The target is a DUF3768 domain-containing protein from Alphaproteobacteria.

Target sequence: MTDQTIRIAQLNDLCRAGRDPTARIVITSTCLAALADGADRLAEIAAQAEVLAAVRHYSFRPEDGAERSRGEFTIRRQQVRFVIDYYDASLEWGSENPADPSVTTRVLTIMLPQDD

Starting antibody Fv, numbered sequentially along each chain: VH: QVQLVESGGGVVQPGRSLRLSCAASGFRFVISALHWVRQAPGKGLEWVAVIEGVTLYTYSVDSVKGRFTISRDNSKNTLFLQMNSLRAEDTAVYYCAKGVGPLSSTYGMDVWGQGTTVTVSS VL: QSVLTQPPSVSAAPGQKVTISCSGSSSNIGSHYVSWYQQLPGTAPKLLIYDNNKRPSGIPDRFSGSKSGTSTTLGITGLQTGDEADYYCGTAEGSNSIWVFGGGTKLTVL

Computed backbone of the complex, before any changes:
Amino acid sequence: MTDQTIRIAQLNDLCRAGRDPTARIVITSTCLAALADGADRLAEIAAQAEVLAAVRHYSFRPEDGAERSRGEFTIRRQQVRFVIDYYDASLEWGSENPADPSVTTRVLTIMLPQDD
Amino acid sequence: QVQLVESGGGVVQPGRSLRLSCAASGFRFVISALHWVRQAPGKGLEWVAVIEGVTLYTYSVDSVKGRFTISRDNSKNTLFLQMNSLRAEDTAVYYCAKGVGPLSSTYGMDVWGQGTTVTVSS
Amino acid sequence: QSVLTQPPSVSAAPGQKVTISCSGSSSNIGSHYVSWYQQLPGTAPKLLIYDNNKRPSGIPDRFSGSKSGTSTTLGITGLQTGDEADYYCGTAEGSNSIWVFGGGTKLTVL
Repeated sequence: MTDQTIRIAQLNDLCRAGRDPTARIVITSTCLAALADGADRLAEIAAQAEVLAAVRHYSFRPEDGAERSRGEFTIRRQQVRFVIDYYDASLEWGSENPADPSVTTRVLTIMLPQDD
Repeated sequence: QVQLVESGGGVVQPGRSLRLSCAASGFRFVISALHWVRQAPGKGLEWVAVIEGVTLYTYSVDSVKGRFTISRDNSKNTLFLQMNSLRAEDTAVYYCAKGVGPLSSTYGMDVWGQGTTVTVSS
Repeated sequence: QSVLTQPPSVSAAPGQKVTISCSGSSSNIGSHYVSWYQQLPGTAPKLLIYDNNKRPSGIPDRFSGSKSGTSTTLGITGLQTGDEADYYCGTAEGSNSIWVFGGGTKLTVL
């Protein structure tokens, strides 16, 4: 594993832990609806908190890749996928260097497998 | 590498329906906003509709509300425009376009397809 | 007609500079980022300027944008015959994701 890949993986770990204040964390409406099972707003808030905690505590597997930028797990009997994508600081184009947080905005997308 | 390709245009009579498709590649489709923009012969650009990625909210120009429905199938990276109750004034080249960046529908449109032609005539 | 007002045409000689104006209101240009599009004859539009004054990769620096209040301006220096095209300003309208374009400006290089 290269020094660049190690650095990217460290930054991705901070992102999924909620310790990257510039990151954008999004949950697709289909994923949230599936987890909350059509219940009220309080159930949606609880489902959101639970899925964020599951992403934070995710145990990576070899097939997920060395950058630690994606994973897939089951929660509330629903399969959930997350992916981290690297954009420039203004969130408009791809990042020139994902290992450099000063030029990178991370987007963490939490979704159903069929959303991808 | 980002590419959009429209299809489904044709010649139809007023009052009929037509469905346009836009095949997309080279970007994370599920989080991107996607637009339809049309251009009548010899005229300027007219924005038609947008569908957001994450929220799936849609917006459209008043002249097509109730007649046109924008939709997407993320598993196929495909955007659609269902056009019902077509009128002569809907005659145009229809472009699909990708919003700048991954999440916003308000930053402009960075990649455009080549367009597909819809002609509505008796 | 168009919510955003552009002159219908402008012209200048090769090597010269032109500006293309686009006027709107507080609910569109005044509240949102503006973008500019070039449409060469027989082709699809292409993004030329975004975020009021930024250029995508591949757009030469002789194209520039600016915004003041409810108006925006596209500047083109060092005009070339290949710059003959229609130019459109565009932006969001109101608090929704509704979009509007200007009526377009035909640039002729004499």

All structures here are computer models, and all effects on binding are predicted from them rather than measured.

## Variant 1: light-chain Y50F

Light-chain Y50 rests against target E92 and W93 and hydrogen-bonds to W93. Is the Y50F variant worth pursuing for binding? Not for binding, which is predicted to be about the same.

Phenylalanine loses the hydrogen bond but still touches both residues, suggesting that the ring matters more than its hydroxyl. The starting sequence remains the working design.

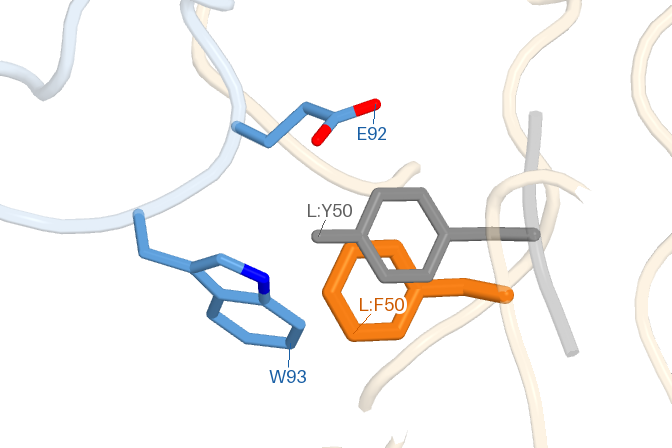
Light-chain Y50F, with the old side chain in gray, the new one in orange, and target E92 and W93 in blue. Only one of the repeated predictions is pictured each time, with dashes for its possible hydrogen bonds; only those that persist from model to model count as bonds in the text.

## Variant 2: heavy-chain V54S and G101Y

Heavy-chain V54 contacts target V26 and hydrogen-bonds through its backbone to S29, while heavy-chain G101 shares a backbone hydrogen bond with target E92. Do V54S and G101Y together weaken or strengthen the association? They greatly weaken it in the model.

The variant cannot be placed reliably on the target. Lost nonpolar contact at 54 or crowding at 101 could be responsible, and the pair is set aside.

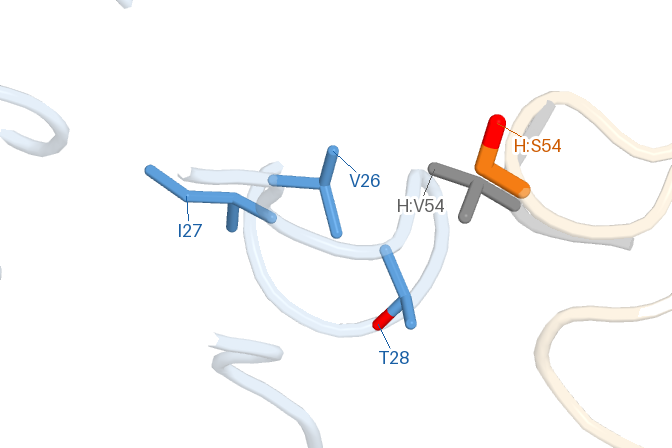
Heavy-chain V54S near target V26, I27 and T28, with the variant laid onto the earlier design's pose.

## Variant 3: heavy-chain V30A and D110I

Heavy-chain V30 lies against target D115, and heavy-chain D110 against target W93. Good or bad for binding: V30A with D110I? Bad, by a large predicted margin.

No dependable structure of the complex emerges. Alanine shortens one contacting side chain and isoleucine strips the charge from another, but their effects cannot be separated. Neither is kept.

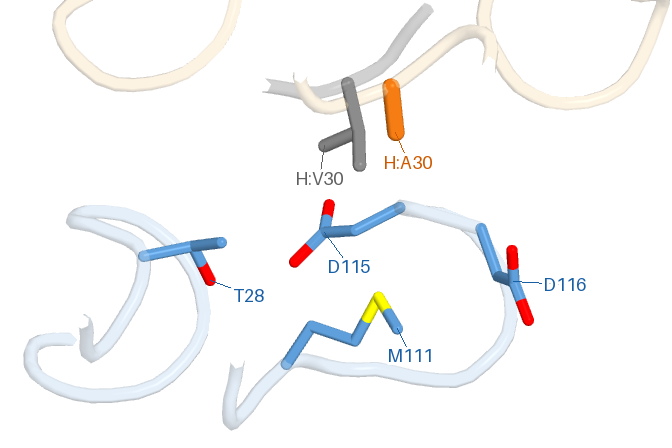
Heavy-chain V30A near target T28, M111, D115 and D116.

## Variant 4: heavy-chain G101N

This swap changes only heavy-chain G101, the CDR-H3 residue bonded to the backbone of target E92. Is G101N worth pursuing for binding? No, it is predicted to bind far worse.

The new contacts are uncertain. Glycine can adopt backbone angles and fit spaces that other residues cannot, and the loop may need this to meet the target. G101 stays.

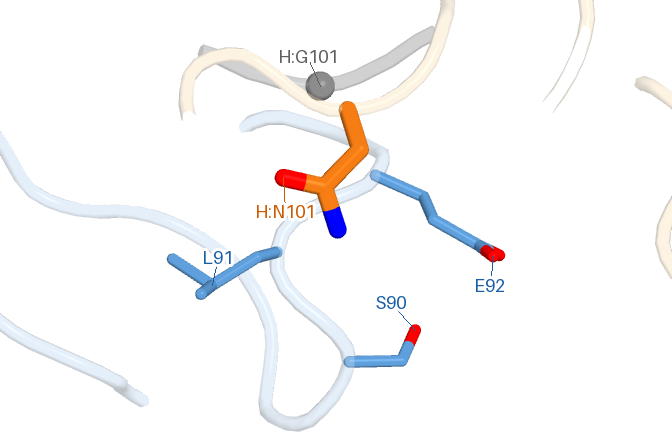
Heavy-chain G101N beside target S90, L91 and E92.

## Variant 5: heavy-chain P102Y

Heavy-chain P102 nestles against target Y87 and L91. Does P102Y weaken or strengthen the association? It is predicted to weaken it.

The model settles on no trustworthy arrangement. Tyrosine may be too large for the site, or the loop may miss the backbone restraint that proline supplies. P102 is retained.

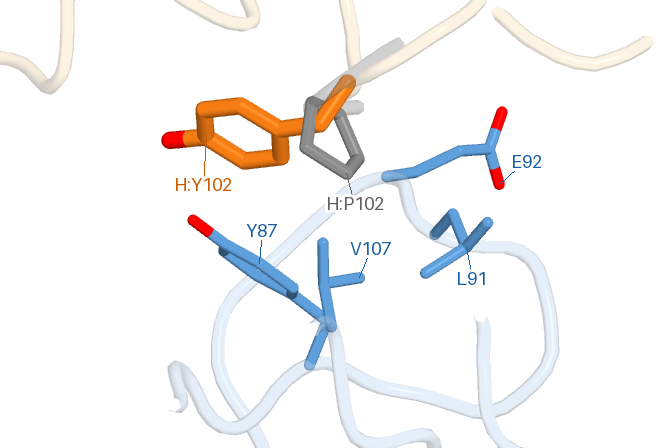
Heavy-chain P102Y among target Y87, L91, E92 and V107.

## Variant 6: heavy-chain Y107K

Heavy-chain Y107, in CDR-H3, only grazes target E92. Good or bad for binding: Y107K? Good, with a large predicted gain, and this variant becomes the working design.

Lysine hydrogen-bonds to the backbone of target S90. Elsewhere, heavy-chain I31 gains contact with target Y87, while light-chain L47 and P56 lose theirs with target W93. A flexible, positive side chain probably suits this target loop, which offers backbone oxygens next to the acidic E92.

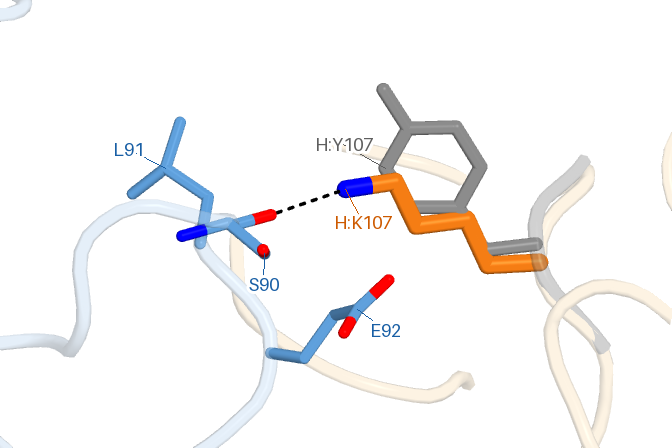
Heavy-chain Y107K beside target S90, L91 and E92.

## Variant 7: heavy-chain G101R

Heavy-chain G101 still has its backbone bond to target E92. Is G101R worth pursuing for binding? No, its computed binding is far worse than the working design's.

Arginine touches target L91 and E92, forms a salt bridge with E92 and bonds to the S90 backbone. Light-chain Y50 also gains a bond to E92. However, heavy-chain K107 loses its bond to S90, and heavy-chain V100 and D110 lose contact with E92 and W93, respectively. The arginine appears to make its contacts at its neighbors' expense, and glycine stays.

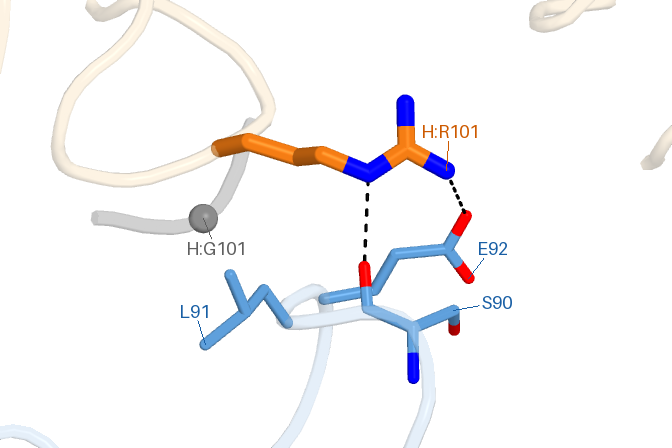
Heavy-chain G101R with target S90, L91 and E92.

## Variant 8: heavy-chain V30T

Heavy-chain V30, in CDR-H1, touches target D115. Does V30T weaken or strengthen the association? It weakens the modelled association, so valine is kept.

Threonine preserves the contact and adds a hydrogen bond to the D115 backbone, but heavy-chain I31 loses touch with target Y87. The new bond may not repay that loss and the cost of taking a hydroxyl out of water.

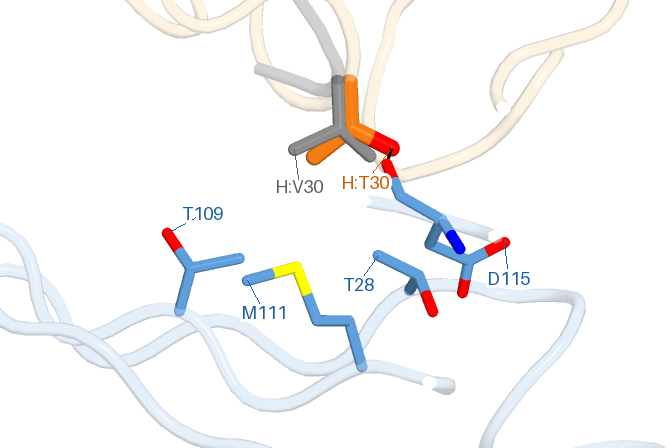
Heavy-chain V30T near target T28, T109, M111 and D115.

## Variant 9: heavy-chain S32H

Heavy-chain S32, also in CDR-H1, has no consistent contact with the target. Good or bad for binding: S32H? Good, according to the prediction, and it joins Y107K in the working design.

Histidine only brushes target Y87, but heavy-chain R28 now presses against target D85, and heavy-chain L103 reaches target V107. The benefit may be indirect, with the larger side chain helping to position the surrounding loops.

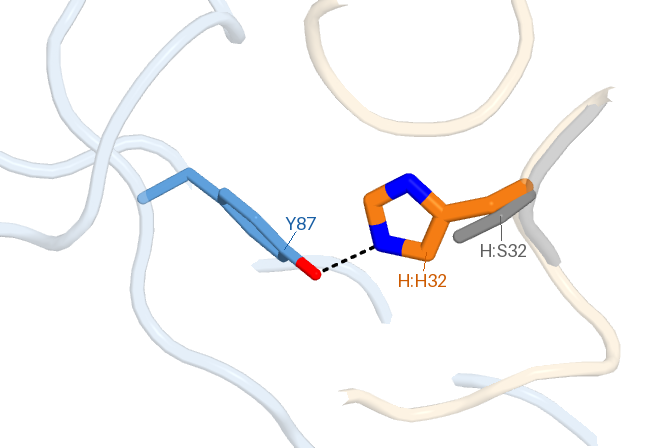
Heavy-chain S32H beside target Y87.

## Variant 10: heavy-chain G99A and V100I

Heavy-chain G99 makes no lasting target contact, while its neighbor V100 lies against target E92 and W93. Is the variant with G99A and V100I worth pursuing for binding? Yes, it is expected to bind better, and both swaps enter the working design.

Isoleucine touches the same two residues, and alanine still has no regular partner on the target, so the contacts do not explain the gain. Fuller packing at 100 or a stiffer backbone at 99 could contribute, but neither swap is tested alone.

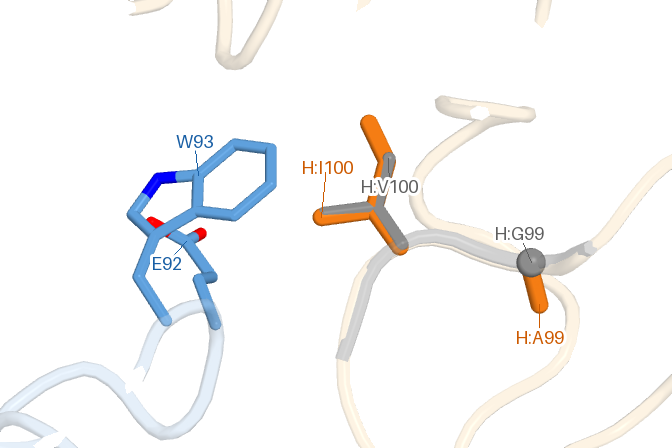
Heavy-chain G99A and V100I with target E92 and W93.

## Variant 11: heavy-chain P102L

Heavy-chain P102 continues to sit against target Y87 and L91. Does P102L weaken or strengthen the association? It weakens it sharply in the prediction, and is not kept.

Leucine holds both contacts, reaches target V107 and adds a backbone hydrogen bond with L91. Meanwhile, heavy-chain I100 loses target W93 and heavy-chain L103 loses target V107. Since tyrosine also fares poorly here, the compact proline probably shapes the loop so that its neighbors fit.

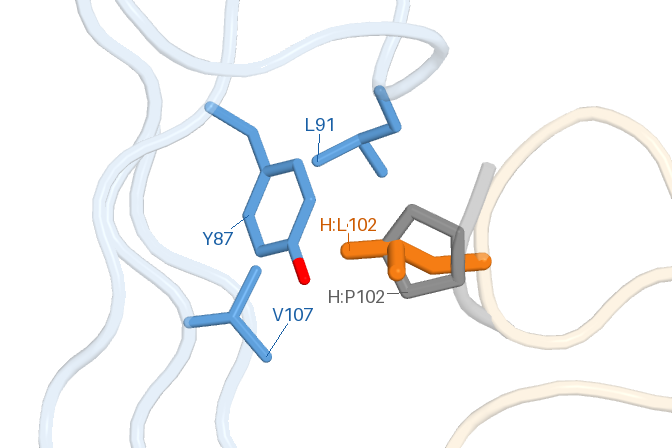
Heavy-chain P102L among target Y87, L91 and V107.

## Variant 12: heavy-chain T55P and K107Q

Heavy-chain T55 lightly touches target S29. In the working design, heavy-chain K107 now bonds to the backbones of target S90 and L91 and forms a salt bridge with E92. Good or bad for binding: T55P with K107Q? Bad, with a large computed loss, so both are set aside.

Glutamine touches and hydrogen-bonds to E92 but lacks lysine's charge and its bonds to the target backbone. Proline still grazes S29, while heavy-chain V54 loses its hydrogen bonds to S29 and gains contact with target T28. Either disruption could account for the result.

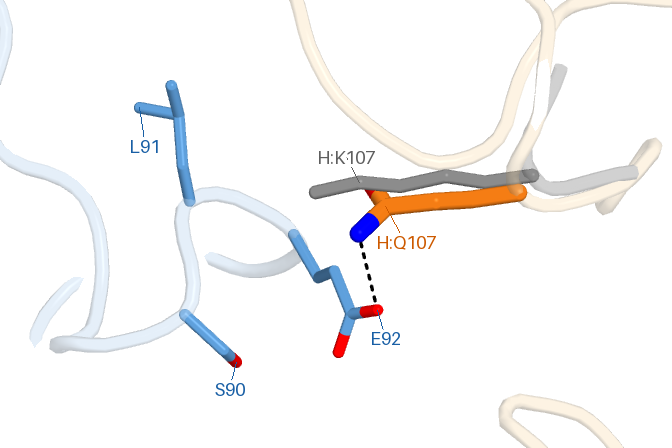
Heavy-chain K107Q beside target S90, L91 and E92.

## Variant 13: light-chain D51N

Light-chain D51 holds a negative charge close to the negative target E92. Is D51N worth pursuing for binding? Not on this prediction, which shows essentially no change.

Asparagine hydrogen-bonds to E92, but heavy-chain K107 loses its salt bridge there. The gain and loss may cancel, and the working design keeps D51.

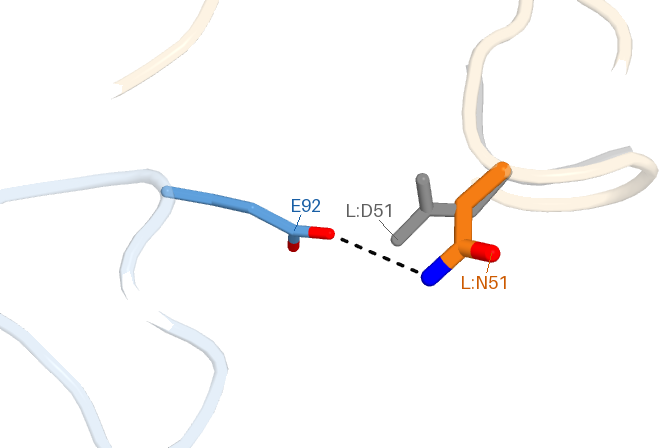
Light-chain D51N next to target E92.

## Variant 14: heavy-chain I31F

Heavy-chain I31 fits against Y87 and T109 on the target's strands. Does I31F weaken or strengthen the association? It is predicted to weaken it greatly, so isoleucine stays.

Phenylalanine keeps T109 but trades Y87 for target D85, against which heavy-chain R28 no longer packs. Heavy-chain K107 gains contact with target E92. The rigid ring probably fits poorly and intrudes on R28.

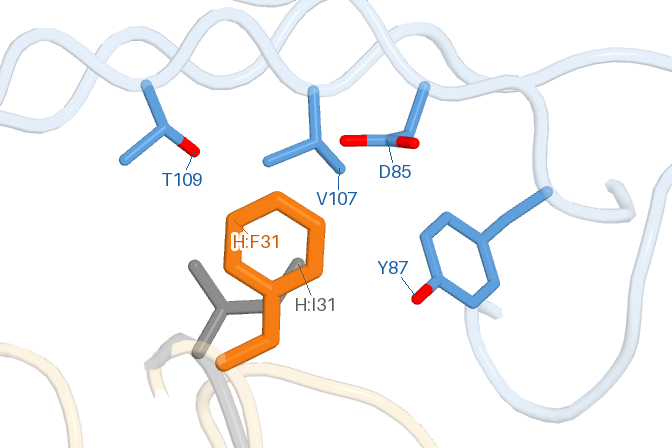
Heavy-chain I31F among target D85, Y87, V107 and T109.

## What the target wants

The best design of the series carries heavy-chain S32H, G99A, V100I and Y107K, and is predicted to bind far better than the start, with a confidently modelled interface.

Its sequence is: VH: QVQLVESGGGVVQPGRSLRLSCAASGFRFVIHALHWVRQAPGKGLEWVAVIEGVTLYTYSVDSVKGRFTISRDNSKNTLFLQMNSLRAEDTAVYYCAKAIGPLSSTKGMDVWGQGTTVTVSS VL: QSVLTQPPSVSAAPGQKVTISCSGSSSNIGSHYVSWYQQLPGTAPKLLIYDNNKRPSGIPDRFSGSKSGTSTTLGITGLQTGDEADYYCGTAEGSNSIWVFGGGTKLTVL

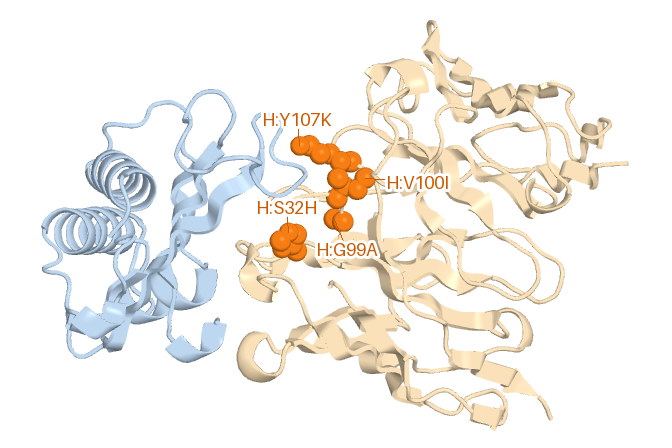
The final complex, with the target in pale blue, the binder in pale orange, and side chains that differ from the start as orange spheres.

Along the target loop from S90 to W93, the predictions favor a heavy-chain CDR-H3 with glycine at 101, proline at 102 and a positive lysine at 107, along with the A99 and I100 pair. Heavy-chain D110 and an aromatic ring at light-chain 50 meet target W93. Light-chain 51 accepts aspartate or asparagine.

Elsewhere, they favor branched, nonpolar side chains at heavy-chain 30 and 31, and histidine at 32. Heavy-chain R28 forms salt bridges with target D85 and D116, heavy-chain V54 bonds to target S29, and heavy-chain L103 covers target R24, V26 and V107, although no variant isolates these three.

The predictions argue against replacing heavy-chain G101 or P102, making heavy-chain 30 polar, or putting a bulky ring at 31. They also discourage swaps that gain contacts for one residue while costing its neighbors theirs.